# Interface substitutions in a nanobody designed against a PqqD family chaperone

The target was a PqqD family peptide modification chaperone from Actinomycetota.

Target sequence: MKTADDRAVEWVDDEAVVLNPETGDLHYLNAQAAIVYALILEHGYEGGLAEARRMFGAEKGFEGQLAELLADMVERGLLVDG

Starting nanobody, numbered sequentially along the chain: QVQLQESGGGLVQAGGSLRLSCAASGSTSSINAMGWYRQAPGKEREFVAGIFRRGGTFYADSVKGRFTISRDNDTVYLQMNSLKPEDTAVYYCAADLSRYIVSVDSFDYWGQGTQVTVSS

Modelled complex:
Amino acid sequence: MKTADDRAVEWVDDEAVVLNPETGDLHYLNAQAAIVYALILEHGYEGGLAEARRMFGAEKGFEGQLAELLADMVERGLLVDG
Amino acid sequence: QVQLQESGGGLVQAGGSLRLSCAASGSTSSINAMGWYRQAPGKEREFVAGIFRRGGTFYADSVKGRFTISRDNDTVYLQMNSLKPEDTAVYYCAADLSRYIVSVDSFDYWGQGTQVTVSS
């Protein structure tokens, strides 16, 4: 898994807006999604997930929420197989 | 199933204000984002404003500083100030079930719309 190429990202406070310039699709990421997306952009998929677990892994339900978020990113084309 | 009912539209003079409301009913615990779109005659529907359940808000550039979106439980409001004739449109409420990411123009549920007319 990796972040999709050719995305424009605008950070607004602790949230983000992501534009796919090829399709014009616009995605708004809440604070939870934005930080995980930023970590994956910076560290790669495995490194970003490791960092997210280090930062938030003690929170109840974290792994379930992370799985839901990652699935949502795949569905919207923010994460792709690679 | 989610149903959305808009209210608060009407005729107002330029420079005036209106407050739109949208009440959601049905399976509302699944709604994680609500928002407003508008469509003027002969134009494509455009995004206006959105709000996540946890309070994050976002706006189209054309309405920043003039419009404020807010939410109280399953009702979303759009406070529209300093209205211009260019704001004339049918305003649609929309709701999305996604918890983390909202895709503009892909909201799951839509209301029937309420007319806002701004006269000069």

All structures and binding effects described here were computed, and experiments might give different results.

## 1. Positions 58 and 101

With methionine in place of Phe58 and tryptophan in place of Ile101, predicted binding was far weaker. In the parent, the best design so far, Phe58 in CDR2 lay against the target's Tyr28, and Ile101 in CDR3 sat among its Leu29, Asp72, Met73 and Arg76. Tryptophan may have been too bulky for that recess, but the variant had no reliable pose to confirm this.

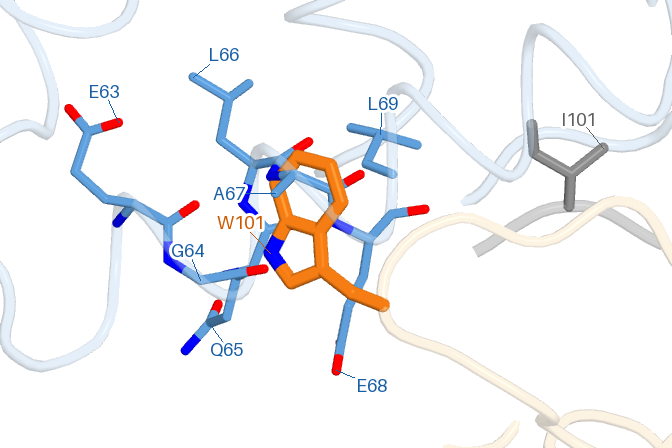
Tryptophan in place of Ile101 near target Gln65, Glu68 and Leu69, with the old side chain gray, the new one orange and the target's residues blue. These views use one predicted model apiece and draw its polar contacts as dashes; the text goes by what most predictions agree on, which may be fewer bonds.

## 2. Positions 52 and 103

Isoleucine in place of Phe52, with threonine in place of Ser103, ranked worse. Phe52 had covered target Tyr28, Leu29 and Asn30, while Ser103 had hydrogen-bonded to target His27 and Arg76. The variant could not be placed confidently. Losing the flat ring or crowding the hydroxyl with a methyl group could each explain the decline.

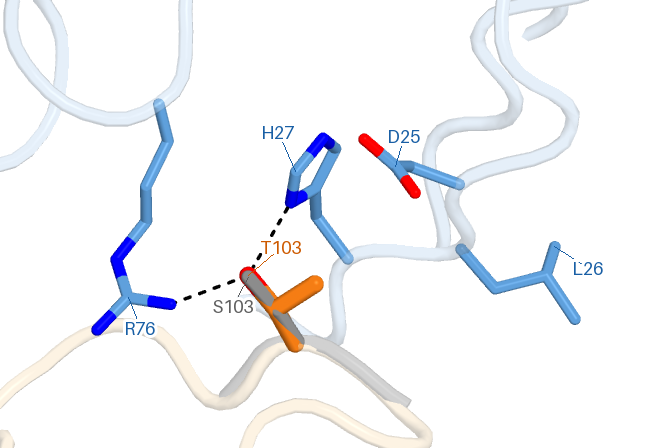
Threonine in place of Ser103 beside target His27 and Arg76.

## 3. Positions 100 and 101

The modelled interface deteriorated sharply with aspartate in place of Tyr100 and threonine in place of Ile101. Tyr100 had rested on the target's Gln32, Glu68 and Leu69 and hydrogen-bonded to Glu68. Both substitutions removed nonpolar surface, and aspartate would also have brought negative charge to an acidic helix.

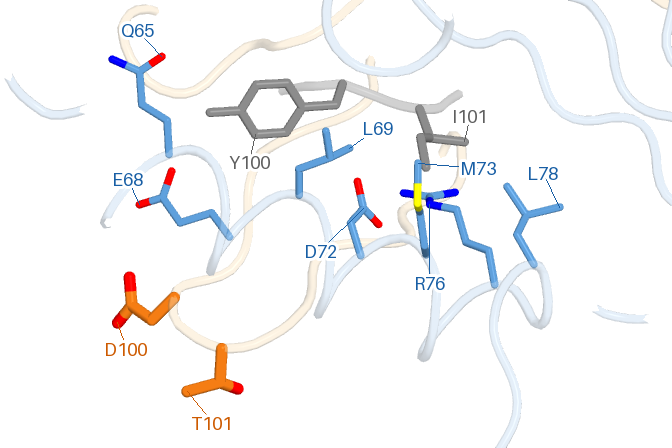
Aspartate in place of Tyr100 and threonine in place of Ile101, near target Glu68, Leu69 and Met73.

## 4. Positions 52 and 98

A variant with asparagine in place of Phe52 and isoleucine in place of Ser98 was far less likely to bind, by the model. Ser98 had formed a hydrogen bond with target Arg76, which an isoleucine side chain cannot do. Asparagine probably also covered target Tyr28 poorly, although no dependable pose emerged.

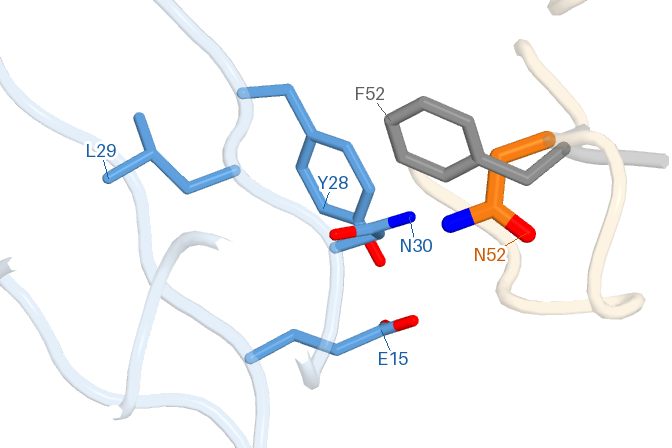
Asparagine in place of Phe52 near target Tyr28, Leu29 and Asn30.

## 5. Positions 57 and 98

Serine in place of Thr57 and proline in place of Ser98 ranked far worse. Thr57 had only grazed the target's Tyr28, so proline seemed the likelier cause. It removed the hydroxyl that bonded to target Arg76 and restricted the CDR3 backbone.

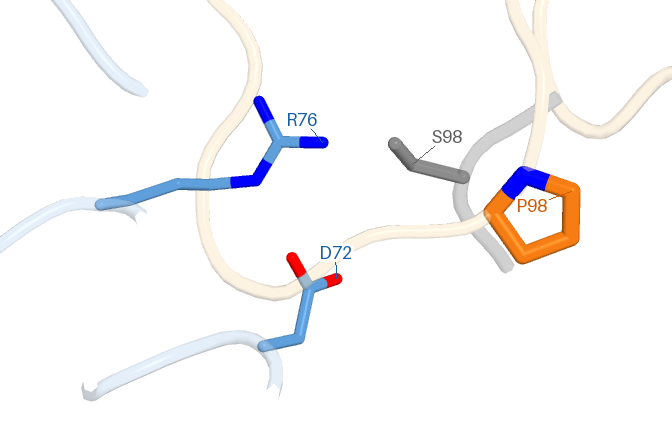
Proline in place of Ser98 near target Asp72 and Arg76.

## 6. Positions 98 and 100

Tyrosine in place of Ser98, together with glutamine in place of Tyr100, made predicted binding much weaker. The pose became uncertain. A large ring may not have fitted where serine met target Arg76, and flexible, polar glutamine was probably a poor cover for target Leu69.

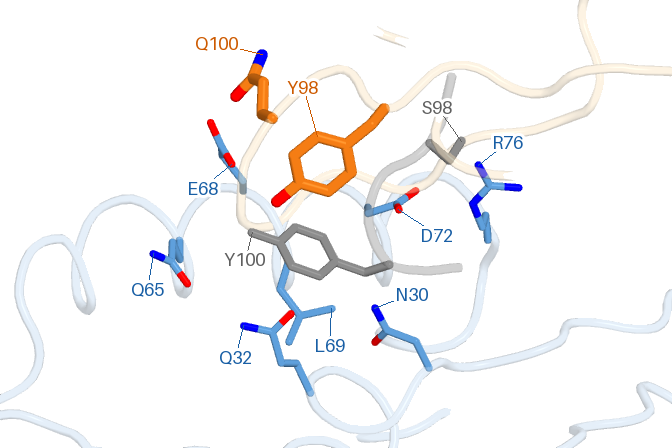
Tyrosine in place of Ser98 and glutamine in place of Tyr100, near target Glu68, Leu69 and Arg76.

## 7. Positions 98, 101 and 102

With lysine in place of Ser98, glutamate in place of Ile101 and tryptophan in place of Val102, the modelled interface deteriorated severely. Val102 had paired its backbone with that of target Tyr28, an arrangement a bulky ring might disturb. Lysine would also have faced the target's positive Arg76, and glutamate its nonpolar Leu29 and Met73. These liabilities could not be separated.

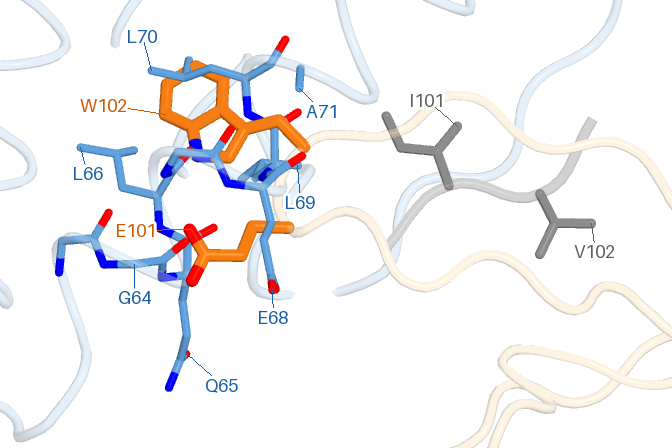
Glutamate in place of Ile101 and tryptophan in place of Val102, near target Gln65, Glu68 and Leu69.

## 8. Positions 99 and 100

Aspartate in place of both Arg99 and Tyr100 left the nanobody less likely to bind, by the model. Arg99 had formed a salt bridge with target Glu68, and both binder residues had hydrogen-bonded through their backbones to target Asn30. No convincing pose remained, plausibly because the ring was gone and the new carboxylates repelled Glu68.

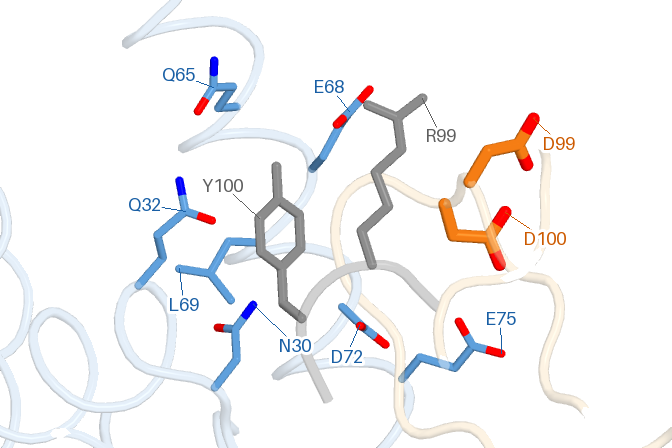
Aspartate in place of Arg99 and Tyr100, near target Asn30, Glu68 and Asp72.

## 9. Positions 52 and 102

Predicted binding was far weaker with tyrosine in place of Phe52 and leucine in place of Val102. Both substitutions were conservative, and the old contacts did not explain so large a loss. The fit around target Tyr28, which both residues had touched, may have left little room for longer side chains.

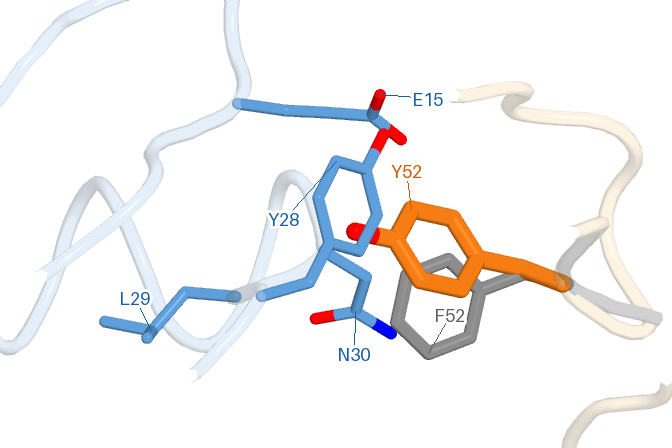
Tyrosine in place of Phe52 near target Tyr28, Leu29 and Asn30.

## 10. Positions 54 and 57

Tyrosine in place of Arg54 and valine in place of Thr57 ranked about level with the parent. The original CDR2 residues had only brushed target Gln32 and Tyr28, respectively, and neither replacement made lasting contact. The binder's Tyr100 gained packing against target Asn30 without evident benefit. The starting design, unchanged by any variant so far, remained the parent.

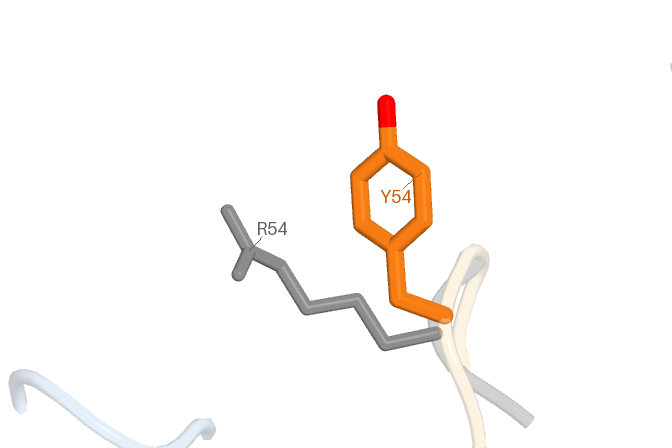
Tyrosine in place of Arg54, with no target residue close enough to be drawn.

## 11. Positions 98 and 100

Glutamine in place of Ser98 and phenylalanine in place of Tyr100 ranked far worse. Phenylalanine kept the ring but lacked the hydroxyl available to target Glu68. Glutamine could still form hydrogen bonds, but may have been too long to reproduce serine's bond to target Arg76. Neither was tested alone.

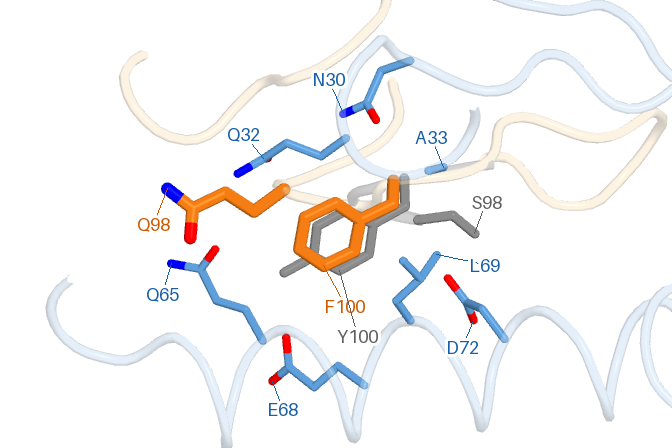
Glutamine in place of Ser98 and phenylalanine in place of Tyr100, near target Gln32, Glu68 and Asp72.

## 12. Positions 56, 58 and 99

With histidine in place of Gly56, leucine in place of Phe58 and leucine in place of Arg99, predicted binding was far stronger. Glycine had scarcely reached the target, whereas His56 packed against its Val12, Glu15 and Tyr28 and hydrogen-bonded to its Asp13, Glu15 and Tyr28. The binder's Arg54 also gained a salt bridge with target Asp14.

Other contacts were lost. Leu58 only skimmed target Leu26, where phenylalanine had lain on Tyr28, and Phe52 left target Asn30. Leu99 kept the backbone bond to Asn30 but gave up the salt bridge with target Glu68. The broader CDR2 contact probably outweighed these losses, although no substitution was isolated. This variant became the parent.

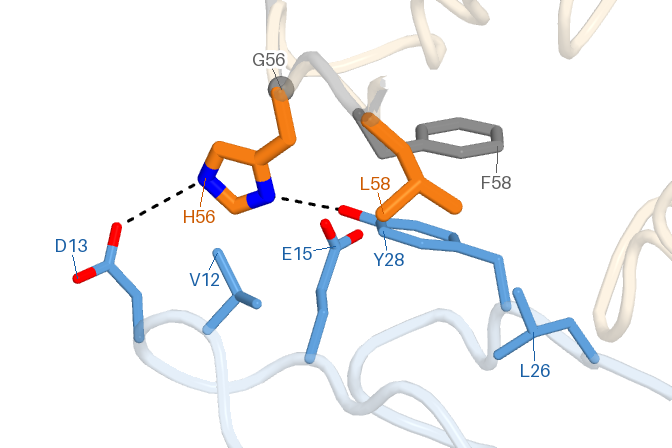
Histidine in place of Gly56 and leucine in place of Phe58, beside target Val12, Glu15, Leu26 and Tyr28.

## 13. Positions 54 and 105

The modelled interface improved with lysine in place of Arg54 and serine in place of Asp105. Lysine preserved arginine's salt bridge with target Asp14 and its packing on Glu15. Asp105 had made no persistent contact, but Ser105 hydrogen-bonded to target Asp25 through both backbone and side chain. Exchanging a like charge for a hydrogen-bond donor plausibly accounted for the gain, and both substitutions were carried forward.

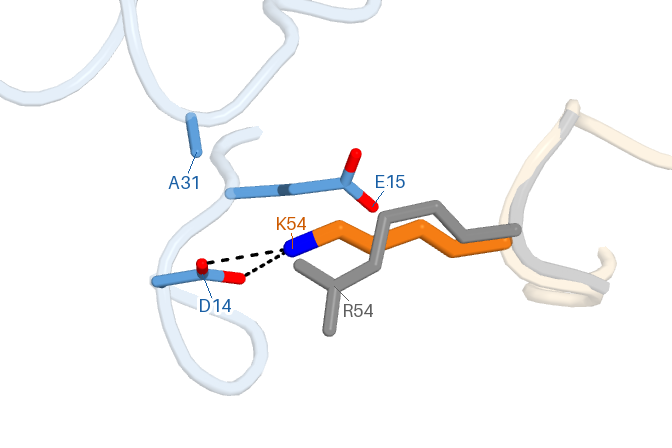
Lysine in place of Arg54 beside target Asp14 and Glu15.

## 14. Positions 98 and 100

Tyrosine in place of Ser98 and leucine in place of Tyr100 made the design much less likely to bind, by the model. In this parent, Tyr100 still lay on target Gln32 and Leu69 but no longer bonded to Glu68. Leucine may have lacked the shape to cover that surface, or tyrosine at position 98 may again have crowded target Arg76.

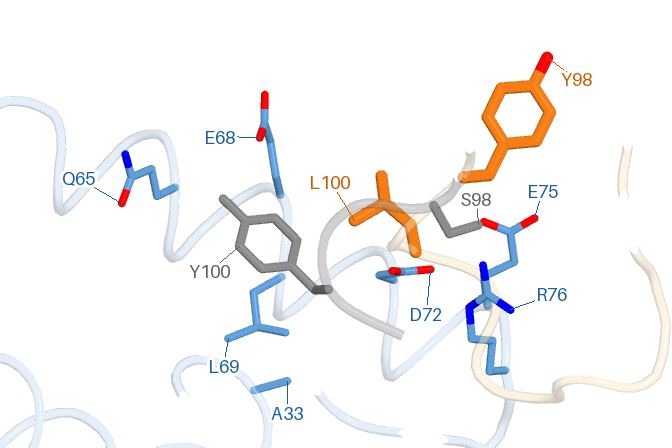
Tyrosine in place of Ser98 and leucine in place of Tyr100, near target Leu69, Asp72 and Arg76.

## 15. Positions 100 and 105

A variant carrying histidine in place of Tyr100 and phenylalanine in place of Ser105 ranked far worse. Its pose was unresolved. Histidine offered target Leu69 a smaller, more polar ring, and phenylalanine could not keep the side-chain bond to target Asp25, so either may have contributed.

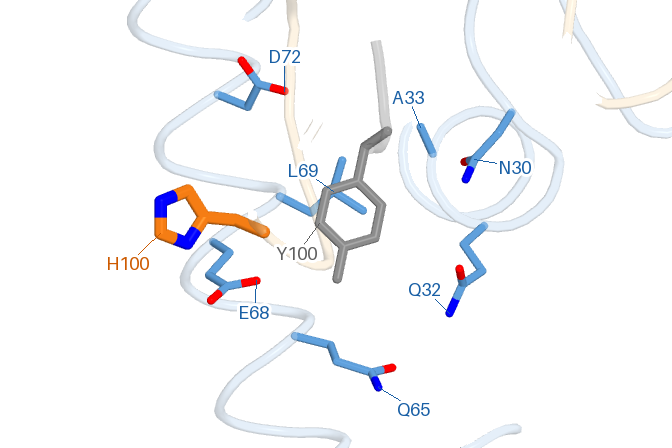
Histidine in place of Tyr100 near target Gln32, Glu68 and Leu69.

## 16. Positions 56 and 58

Phenylalanine in place of His56 and tyrosine in place of Leu58 gave stronger predicted binding. By this stage His56 only packed against target Val12 and Tyr28, and Phe56 extended that contact to Val17 and Leu26. Position 58 moved from target Val17 to Leu26, which the binder's Phe52 now also reached. Arg53 of the binder gained packing and a salt bridge with target Glu15, while Ile101 lost touch with target Asp72. The aromatic rings appeared to cover the nonpolar face of the target's strands more fully, and both were kept.

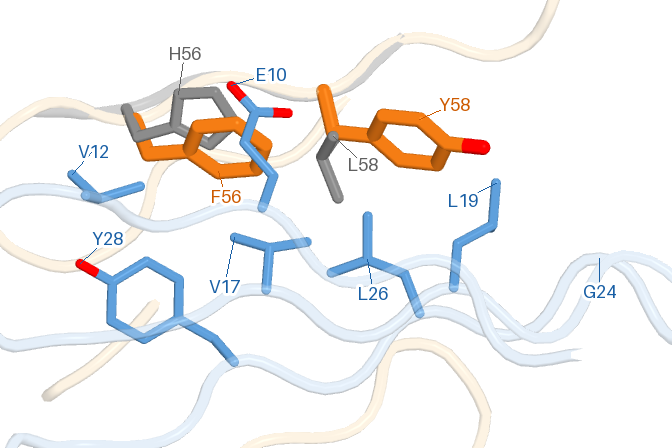
Phenylalanine in place of His56 and tyrosine in place of Leu58, beside target Val12, Val17, Leu26 and Tyr28.

## 17. Positions 58 and 103

With aspartate in place of Tyr58 and alanine in place of Ser103, the modelled interface deteriorated greatly. Aspartate put a charge where a ring had rested on target Leu26, and alanine removed the hydroxyl that bonded to target His27 and Arg76. Either could have caused the loss of a well-defined pose.

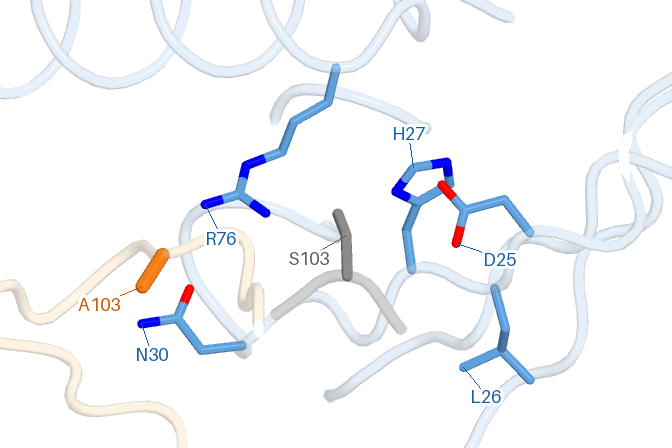
Alanine in place of Ser103 near target His27 and Arg76.

## 18. Positions 52, 102 and 103

Asparagine in place of Phe52, threonine in place of Val102 and histidine in place of Ser103 ranked far worse. Phe52 had packed against target Leu26 and Tyr28, and Val102 had paired with the Tyr28 backbone. Both became polar, while histidine was probably too large for serine's site by target His27 and Arg76. Their individual effects remained unknown.

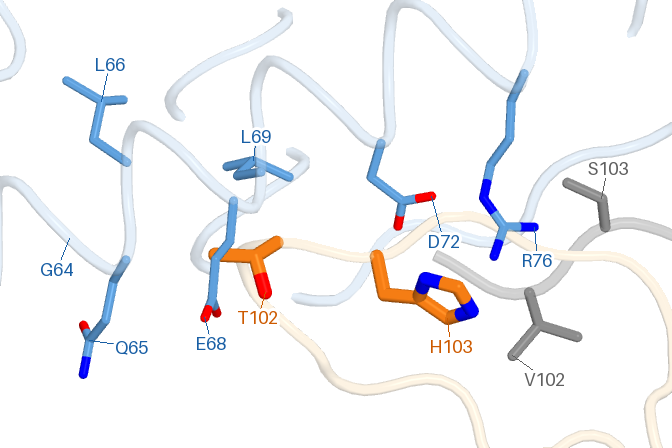
Threonine in place of Val102 and histidine in place of Ser103, near target Leu69, Asp72 and Arg76.

## The best design and the target's preferences

Variant 16 was the best design. It ranked far better than the start and had a confidently predicted interface, with Lys54, Phe56, Tyr58, Leu99 and Ser105 as its new residues.

Final sequence: QVQLQESGGGLVQAGGSLRLSCAASGSTSSINAMGWYRQAPGKEREFVAGIFRKGFTYYADSVKGRFTISRDNDTVYLQMNSLKPEDTAVYYCAADLSLYIVSVSSFDYWGQGTQVTVSS

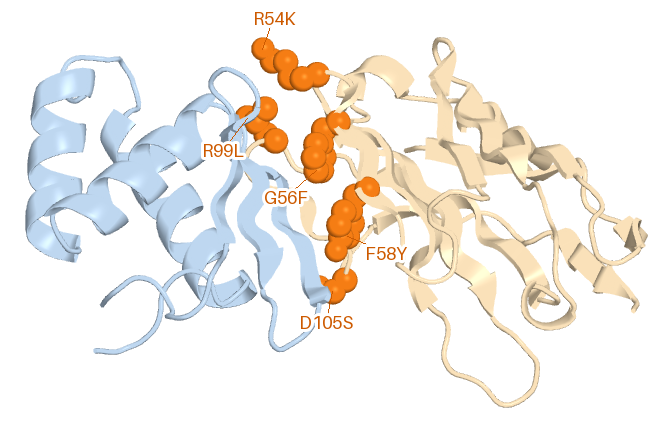
The final complex, with the target pale blue, the binder pale orange and the side chains that differ from the start as orange spheres.

The predictions favored a CDR3 lying along the target's strand edge, with the backbones of binder Tyr100, Val102 and Val104 bonded to target Asn30, Tyr28 and Leu26. Tyrosine at 100 and isoleucine at 101 supplied packing against target Leu69 and its neighbours. Small hydroxyl side chains suited position 103, facing target His27 and Arg76, and position 105, facing target Asp25. Position 99 needed no positive charge.

In CDR2, the predictions favored aromatic rings at 52, 56 and 58 over the target's Val12, Val17, Leu26 and Tyr28, and basic residues at 53 and 54 against its acidic Asp13, Asp14 and Glu15.

The model disfavored variants with acidic residues at 58 or 99 to 101, and every variant that replaced the binder's Phe52, Ser98, Tyr100, Ile101, Val102 or Ser103. Because substitutions always came in combination, these six positions were best regarded as a group to preserve, with the importance of each one unproven.